Scientist: Which surface does this 63-residue minibinder cover? Its target is a DUF2383 domain-containing protein from Sphingobacterium.

Target sequence: MPELEKRLKLLVQAISANATRLEGYRWASEHAVSKGHVGLRKVFLDKMQKSIDFRLQFNALAMALGSLEEVCAPGEGEMARKFFAMGSNVGKEDINDVLLHCRRIERGFTESYLSIMAQSHGFFPALVEVLHEQLIVQQAQDQKL

Starting binder: MLSKKTLKKLFKLKDRVTKELKKVTDSDDSDDDDDKEKLALIELKERILDILINYFIQVIKAS

Colleague: A long, mostly helical surface. The binder's second helix runs from the target's basic R41 and K42, over nonpolar L45, M48 and I52, past R55 and N59, to L4 and L8. Every structure and binding outcome here is computed, not measured. Each mutant is compared with the reference, the best design so far.

Scientist: Can I53A in the binder be regarded as beneficial for engaging the target?

Colleague: No, it is predicted to be strongly detrimental. I53, on helix 2, rests against the target's I15 and N59, which alanine is probably too short to reach. The mutant has no reliable modelled placement, so its new contacts are unknown.

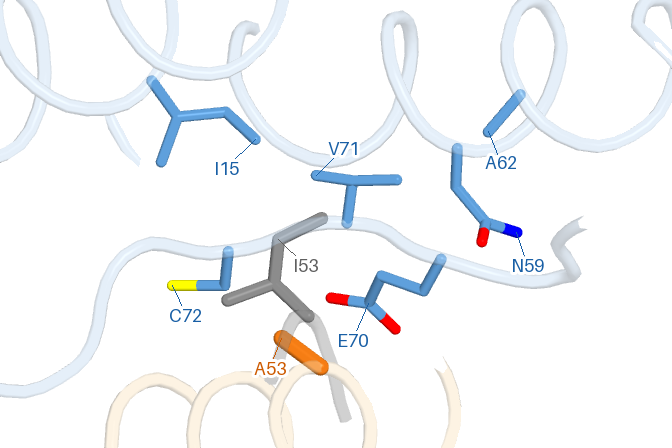
I53A near target I15, N59 and A62, with the old side chain gray, the new one orange and target residues blue. Only one of the repeated predictions is pictured each time, with dashes for its possible hydrogen bonds; the text counts only contacts that most of the models share.

Scientist: After L7H and D35N together, does it bind more or less avidly?

Colleague: Far less avidly, the prediction suggests. L7, on helix 1, has no lasting target contact, while D35, early in helix 2, forms salt bridges with target R41 and K42 and touches L45. Losing that charge could matter, but the mutant's placement is uncertain, and this pair alone cannot assign blame.

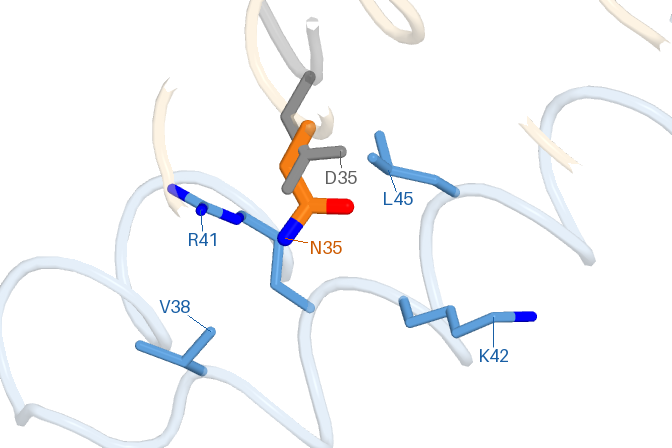
D35N beside target V38, R41, K42 and L45.

Scientist: Would you expect I42A with F56Y to loosen the binder's hold?

Colleague: Yes, the predicted hold loosens greatly. On helix 2, I42 sits against target L45, M48 and Q49, and F56 against A62 and M63. Alanine removes nonpolar bulk and tyrosine adds a hydroxyl. No dependable complex emerges, and either change could be responsible.

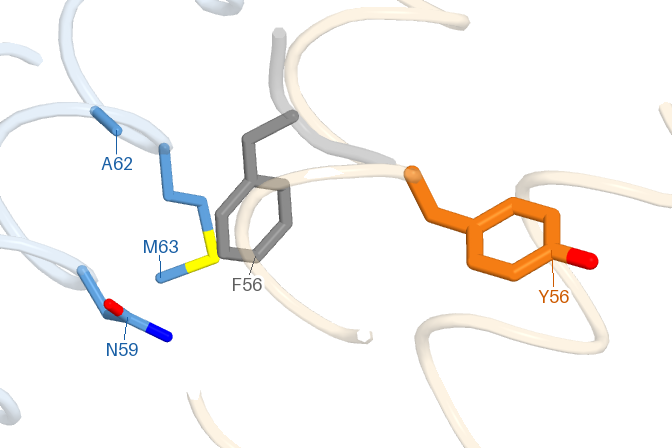
F56Y overlaid on the reference pose, near target N59, A62 and M63.

Scientist: Is I42L beneficial?

Colleague: No, it is computed to be very detrimental, leaving the binding mode unresolved. Leucine matches isoleucine in size but branches farther from the backbone, so the target's L45, M48 and Q49 may require a particular shape as well as nonpolar character.

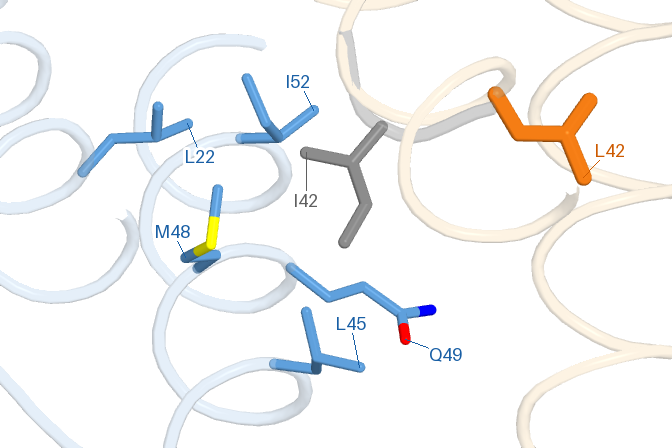
I42L overlaid on the reference pose, among target L45, M48, Q49 and I52.

Scientist: With D35N alone, is binding more or less avid?

Colleague: Much less avid, by prediction, and without a trustworthy placement. Asparagine keeps roughly aspartate's shape but cannot form salt bridges with target R41 and K42, which points to the charge. This substitution does its damage without needing L7H.

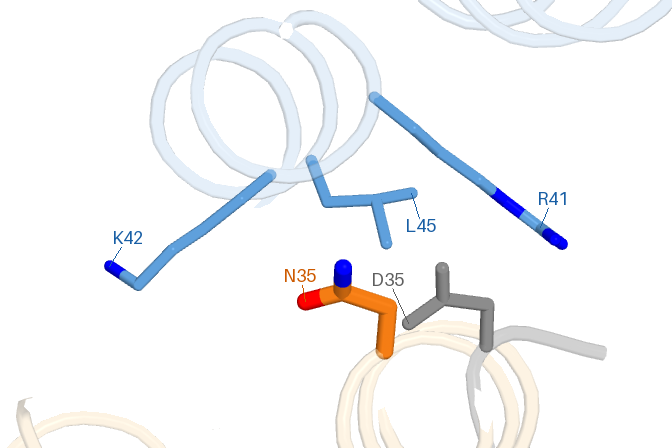
D35N with target R41, K42 and L45.

Scientist: Should F56N loosen the hold?

Colleague: Yes, it is expected to loosen. A small polar amide replaces the ring covering target A62 and M63, probably sacrificing nonpolar contact. Where the asparagine ends up is unclear.

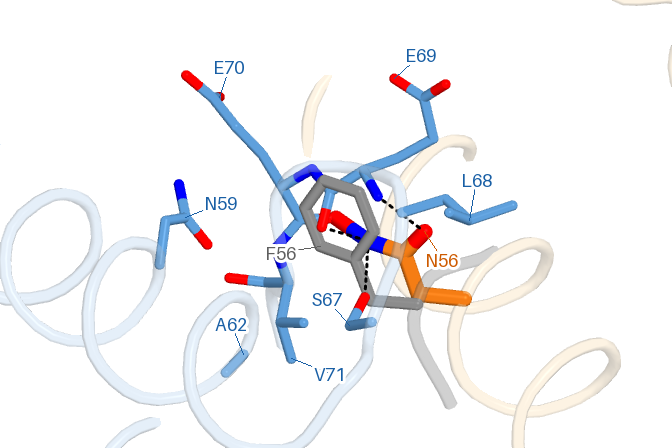
F56N near target N59, A62 and L68.

Scientist: Can F56H count as beneficial?

Colleague: No, it is also predicted to be detrimental, with an uncertain bound arrangement. Histidine keeps a ring, but a smaller, more polar one. The target's A62 and M63 seem to prefer phenylalanine's greasy face.

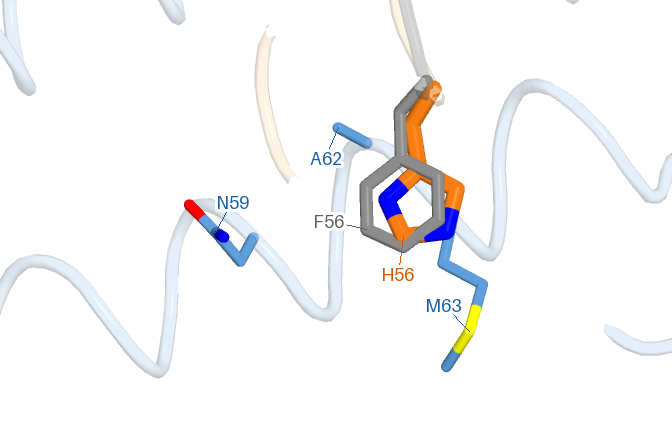
F56H overlaid on the reference pose, beside target N59, A62 and M63.

Scientist: Does V59F make binding more or less avid?

Colleague: Less avid, as modelled. V59, near the end of helix 2, makes no consistent target contact in the reference, and the mutant cannot be placed reliably. The contacts don't explain this result.

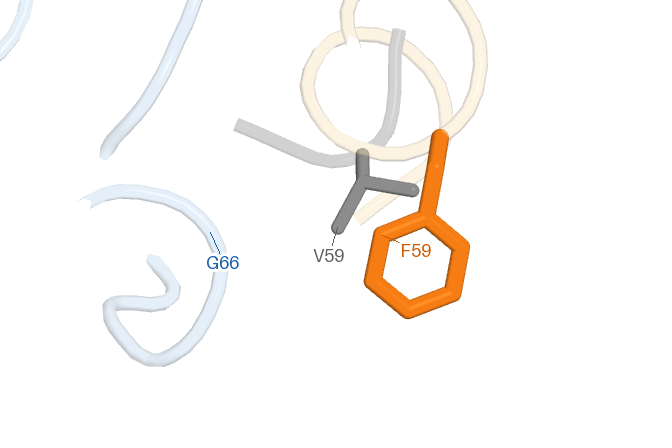
V59F near target G66.

Scientist: Would L49K loosen the grip?

Colleague: Yes, the computed grip is far looser. L49, midway along helix 2, only grazes target I52, R55, L56 and N59. The new contacts are unresolved, but lysine would put a positive charge near that arginine and its nonpolar neighbours, a plausible penalty.

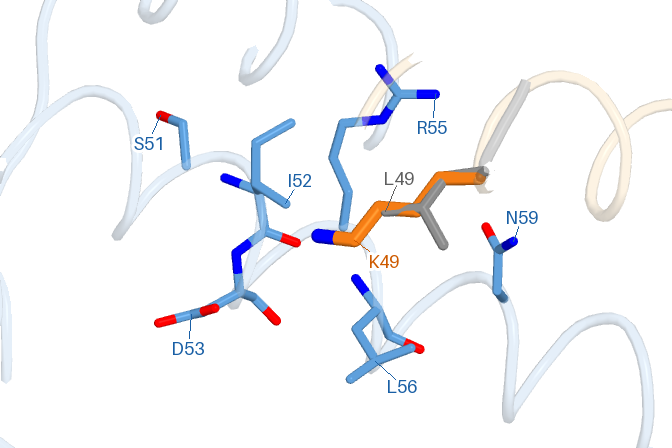
L49K overlaid on the reference pose, facing target I52, R55, L56 and N59.

Scientist: Does I60F benefit engagement?

Colleague: No, the predicted harm is large. I60, late in helix 2, nestles against target L4 and L8. A rigid, larger ring may not fit there, although the mutant's structure is too uncertain to show a clash.

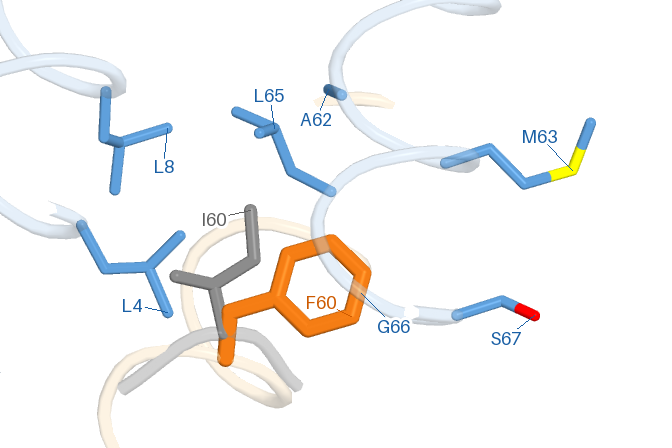
I60F overlaid on the reference pose, among target L4, L8, A62 and L65.

Scientist: After L52D, does it bind more or less avidly?

Colleague: Less avidly, it seems from the prediction. The binder's L52 merely brushes target N59, and the mutant finds no convincing placement, so contacts explain little. Aspartate is a poor helix former and might unsettle helix 2.

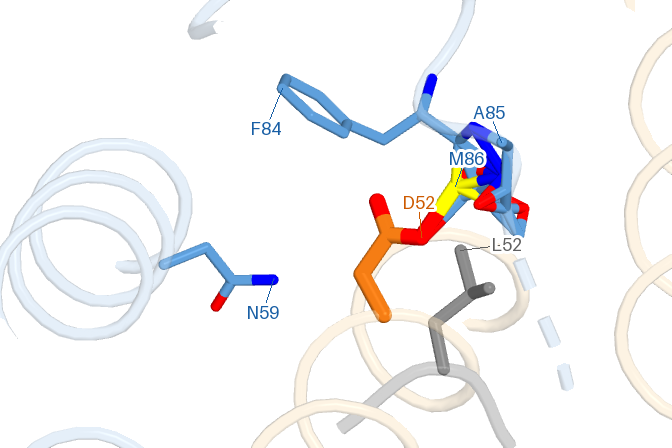
L52D with target N59, F84, A85 and M86.

Scientist: Would you expect L39F to loosen the hold?

Colleague: Yes, the modelled hold weakens sharply. L39, on helix 2, lies against target L45 and M48, sharing that patch with the binder's I42. Phenylalanine may crowd it, though its contacts cannot be established.

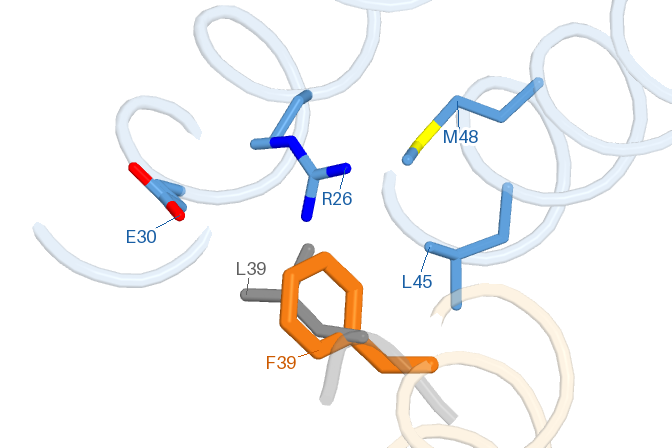
L39F near target R26, E30, L45 and M48.

Scientist: Can I42M be regarded as beneficial?

Colleague: No, it is predicted to be highly detrimental, with no well-defined complex. Flexible methionine fares poorly, as leucine does, and as alanine does alongside F56Y. I infer that isoleucine's branch close to the backbone suits the surface at target L45, M48 and Q49.

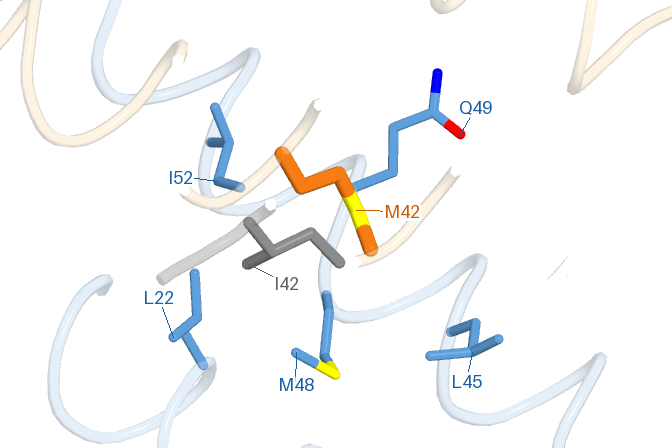
I42M among target L22, L45, M48, Q49 and I52.

Scientist: With K61R, is binding more or less avid?

Colleague: More avid, by prediction, so this mutant becomes the reference. K61, at the end of helix 2, has no steady partner, whereas arginine forms a salt bridge with target E5. The charge is unchanged, so arginine's reach and broad guanidinium group probably help. The binder also shifts, bringing its F56 against target L68.

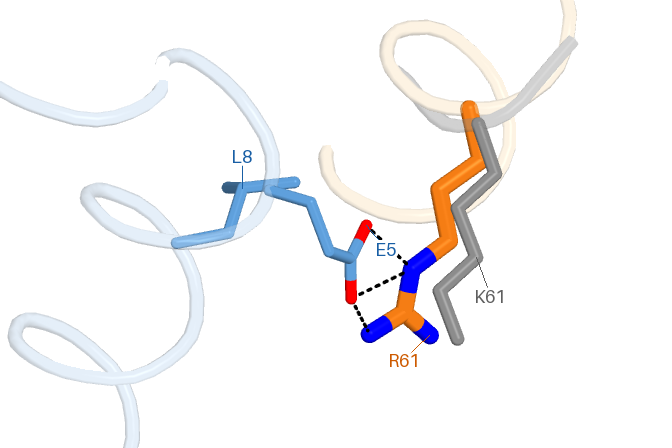
K61R beside target E5 and L8.

Scientist: Would adding T25S and K38Q loosen the hold?

Colleague: No, the predicted hold tightens, and both join K61R in the reference. On helix 1, serine keeps threonine's hydrogen bond to target Q49 and adds a backbone hydrogen bond with K42. On helix 2, glutamine trades lysine's salt bridge with target D46 for hydrogen bonds to D46 and K42, still bonding to Q49 and touching L45.

Removing a positive charge near target K42 may help, but neither substitution is isolated. The binder moves too: its L21 meets target Q49, its S30 leans on K42, and its E46 loses a salt bridge with R55.

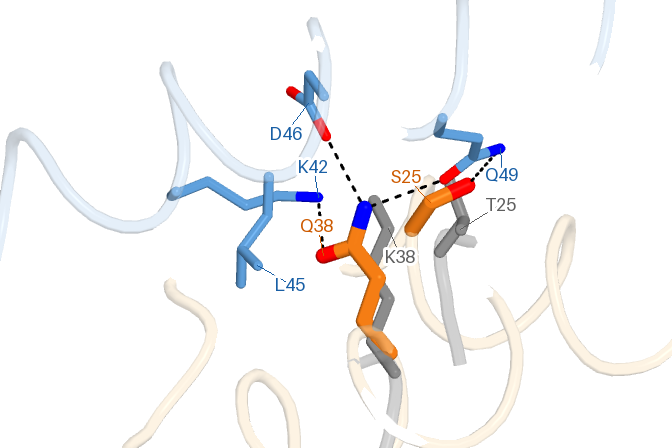
K38Q and T25S with target K42, L45, D46 and Q49.

Scientist: Is I53Q beneficial for engagement?

Colleague: Yes, it is computed to be beneficial and is carried forward. Like isoleucine, glutamine touches target I15, but it also hydrogen bonds to N59 and R55, including the R55 backbone. It apparently supplies the reach alanine lacks while satisfying polar neighbours. Elsewhere, binder L49 settles against target I52 and binder I57 against V12, while binder E46 leaves L22.

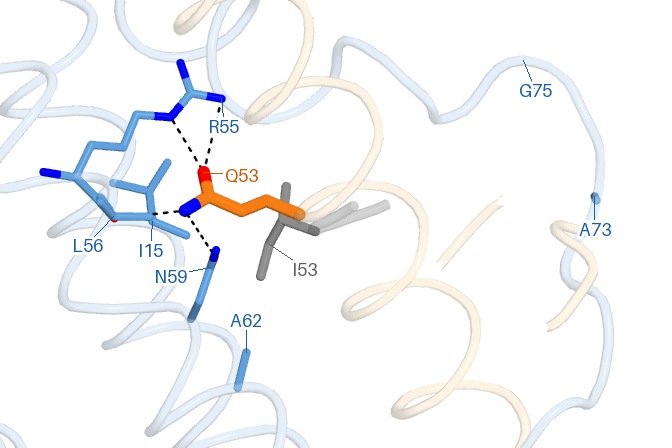
I53Q among target I15, R55, L56 and N59.

Scientist: After I60K, does it bind more or less avidly?

Colleague: Far less avidly, as predicted. In the current reference, I60 occupies a nonpolar pocket of target L4, L8, A62, L65 and G66. The mutant's placement is unreliable, but burying a charge there should be costly. Taken with I60F, this suggests the pocket selects for both shape and nonpolar character.

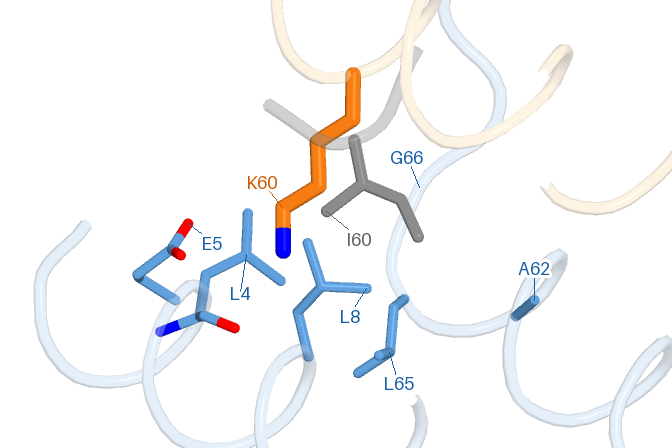
I60K overlaid on the reference pose, near target L4, L8, A62, L65 and G66.

Scientist: Would you expect M1I with L39V to loosen the hold?

Colleague: Yes, the modelled hold loosens. M1, in the binder's opening loop, touches target E70, a contact isoleucine does not maintain. Valine at 39 keeps target L45 but no longer reaches M48. Either loss could contribute.

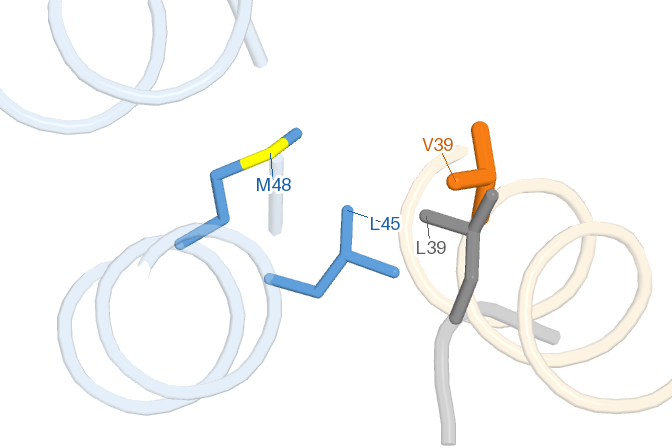
L39V beside target L45 and M48.

Scientist: Which design is best overall?

Colleague: The one carrying T25S, K38Q, I53Q and K61R, which is predicted to bind far better than the start, with a confidently modelled interface.

Final binder: MLSKKTLKKLFKLKDRVTKELKKVSDSDDSDDDDDKEQLALIELKERILDILQNYFIQVIRAS

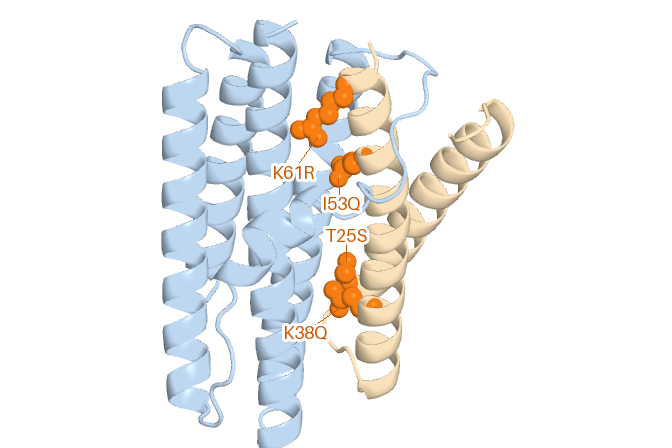
The whole final complex, with the target pale blue, the binder pale orange and side chains that differ from the start as orange spheres.

Scientist: So what does this target want from a binder?

Colleague: The predictions favor a helix with closely fitted nonpolar side chains: L39 and I42 at the target's L45 and M48 patch, L49 by I52 and L56, F56 over A62 and M63, and I60 against L4 and L8.

Around these, they favor matched polar partners: a negative charge at binder position 35 for target R41, arginine at 61 for E5, and glutamine at 53 for R55 and N59. Serine at 25 and glutamine at 38 are favored as a pair, facing target K42, D46 and Q49.

They argue against neutralizing binder position 35, reshaping 42, shrinking 53 to alanine, making 56 smaller and polar, placing phenylalanine at 39, 59 or 60, or introducing lysine at 49 or 60 or aspartate at 52.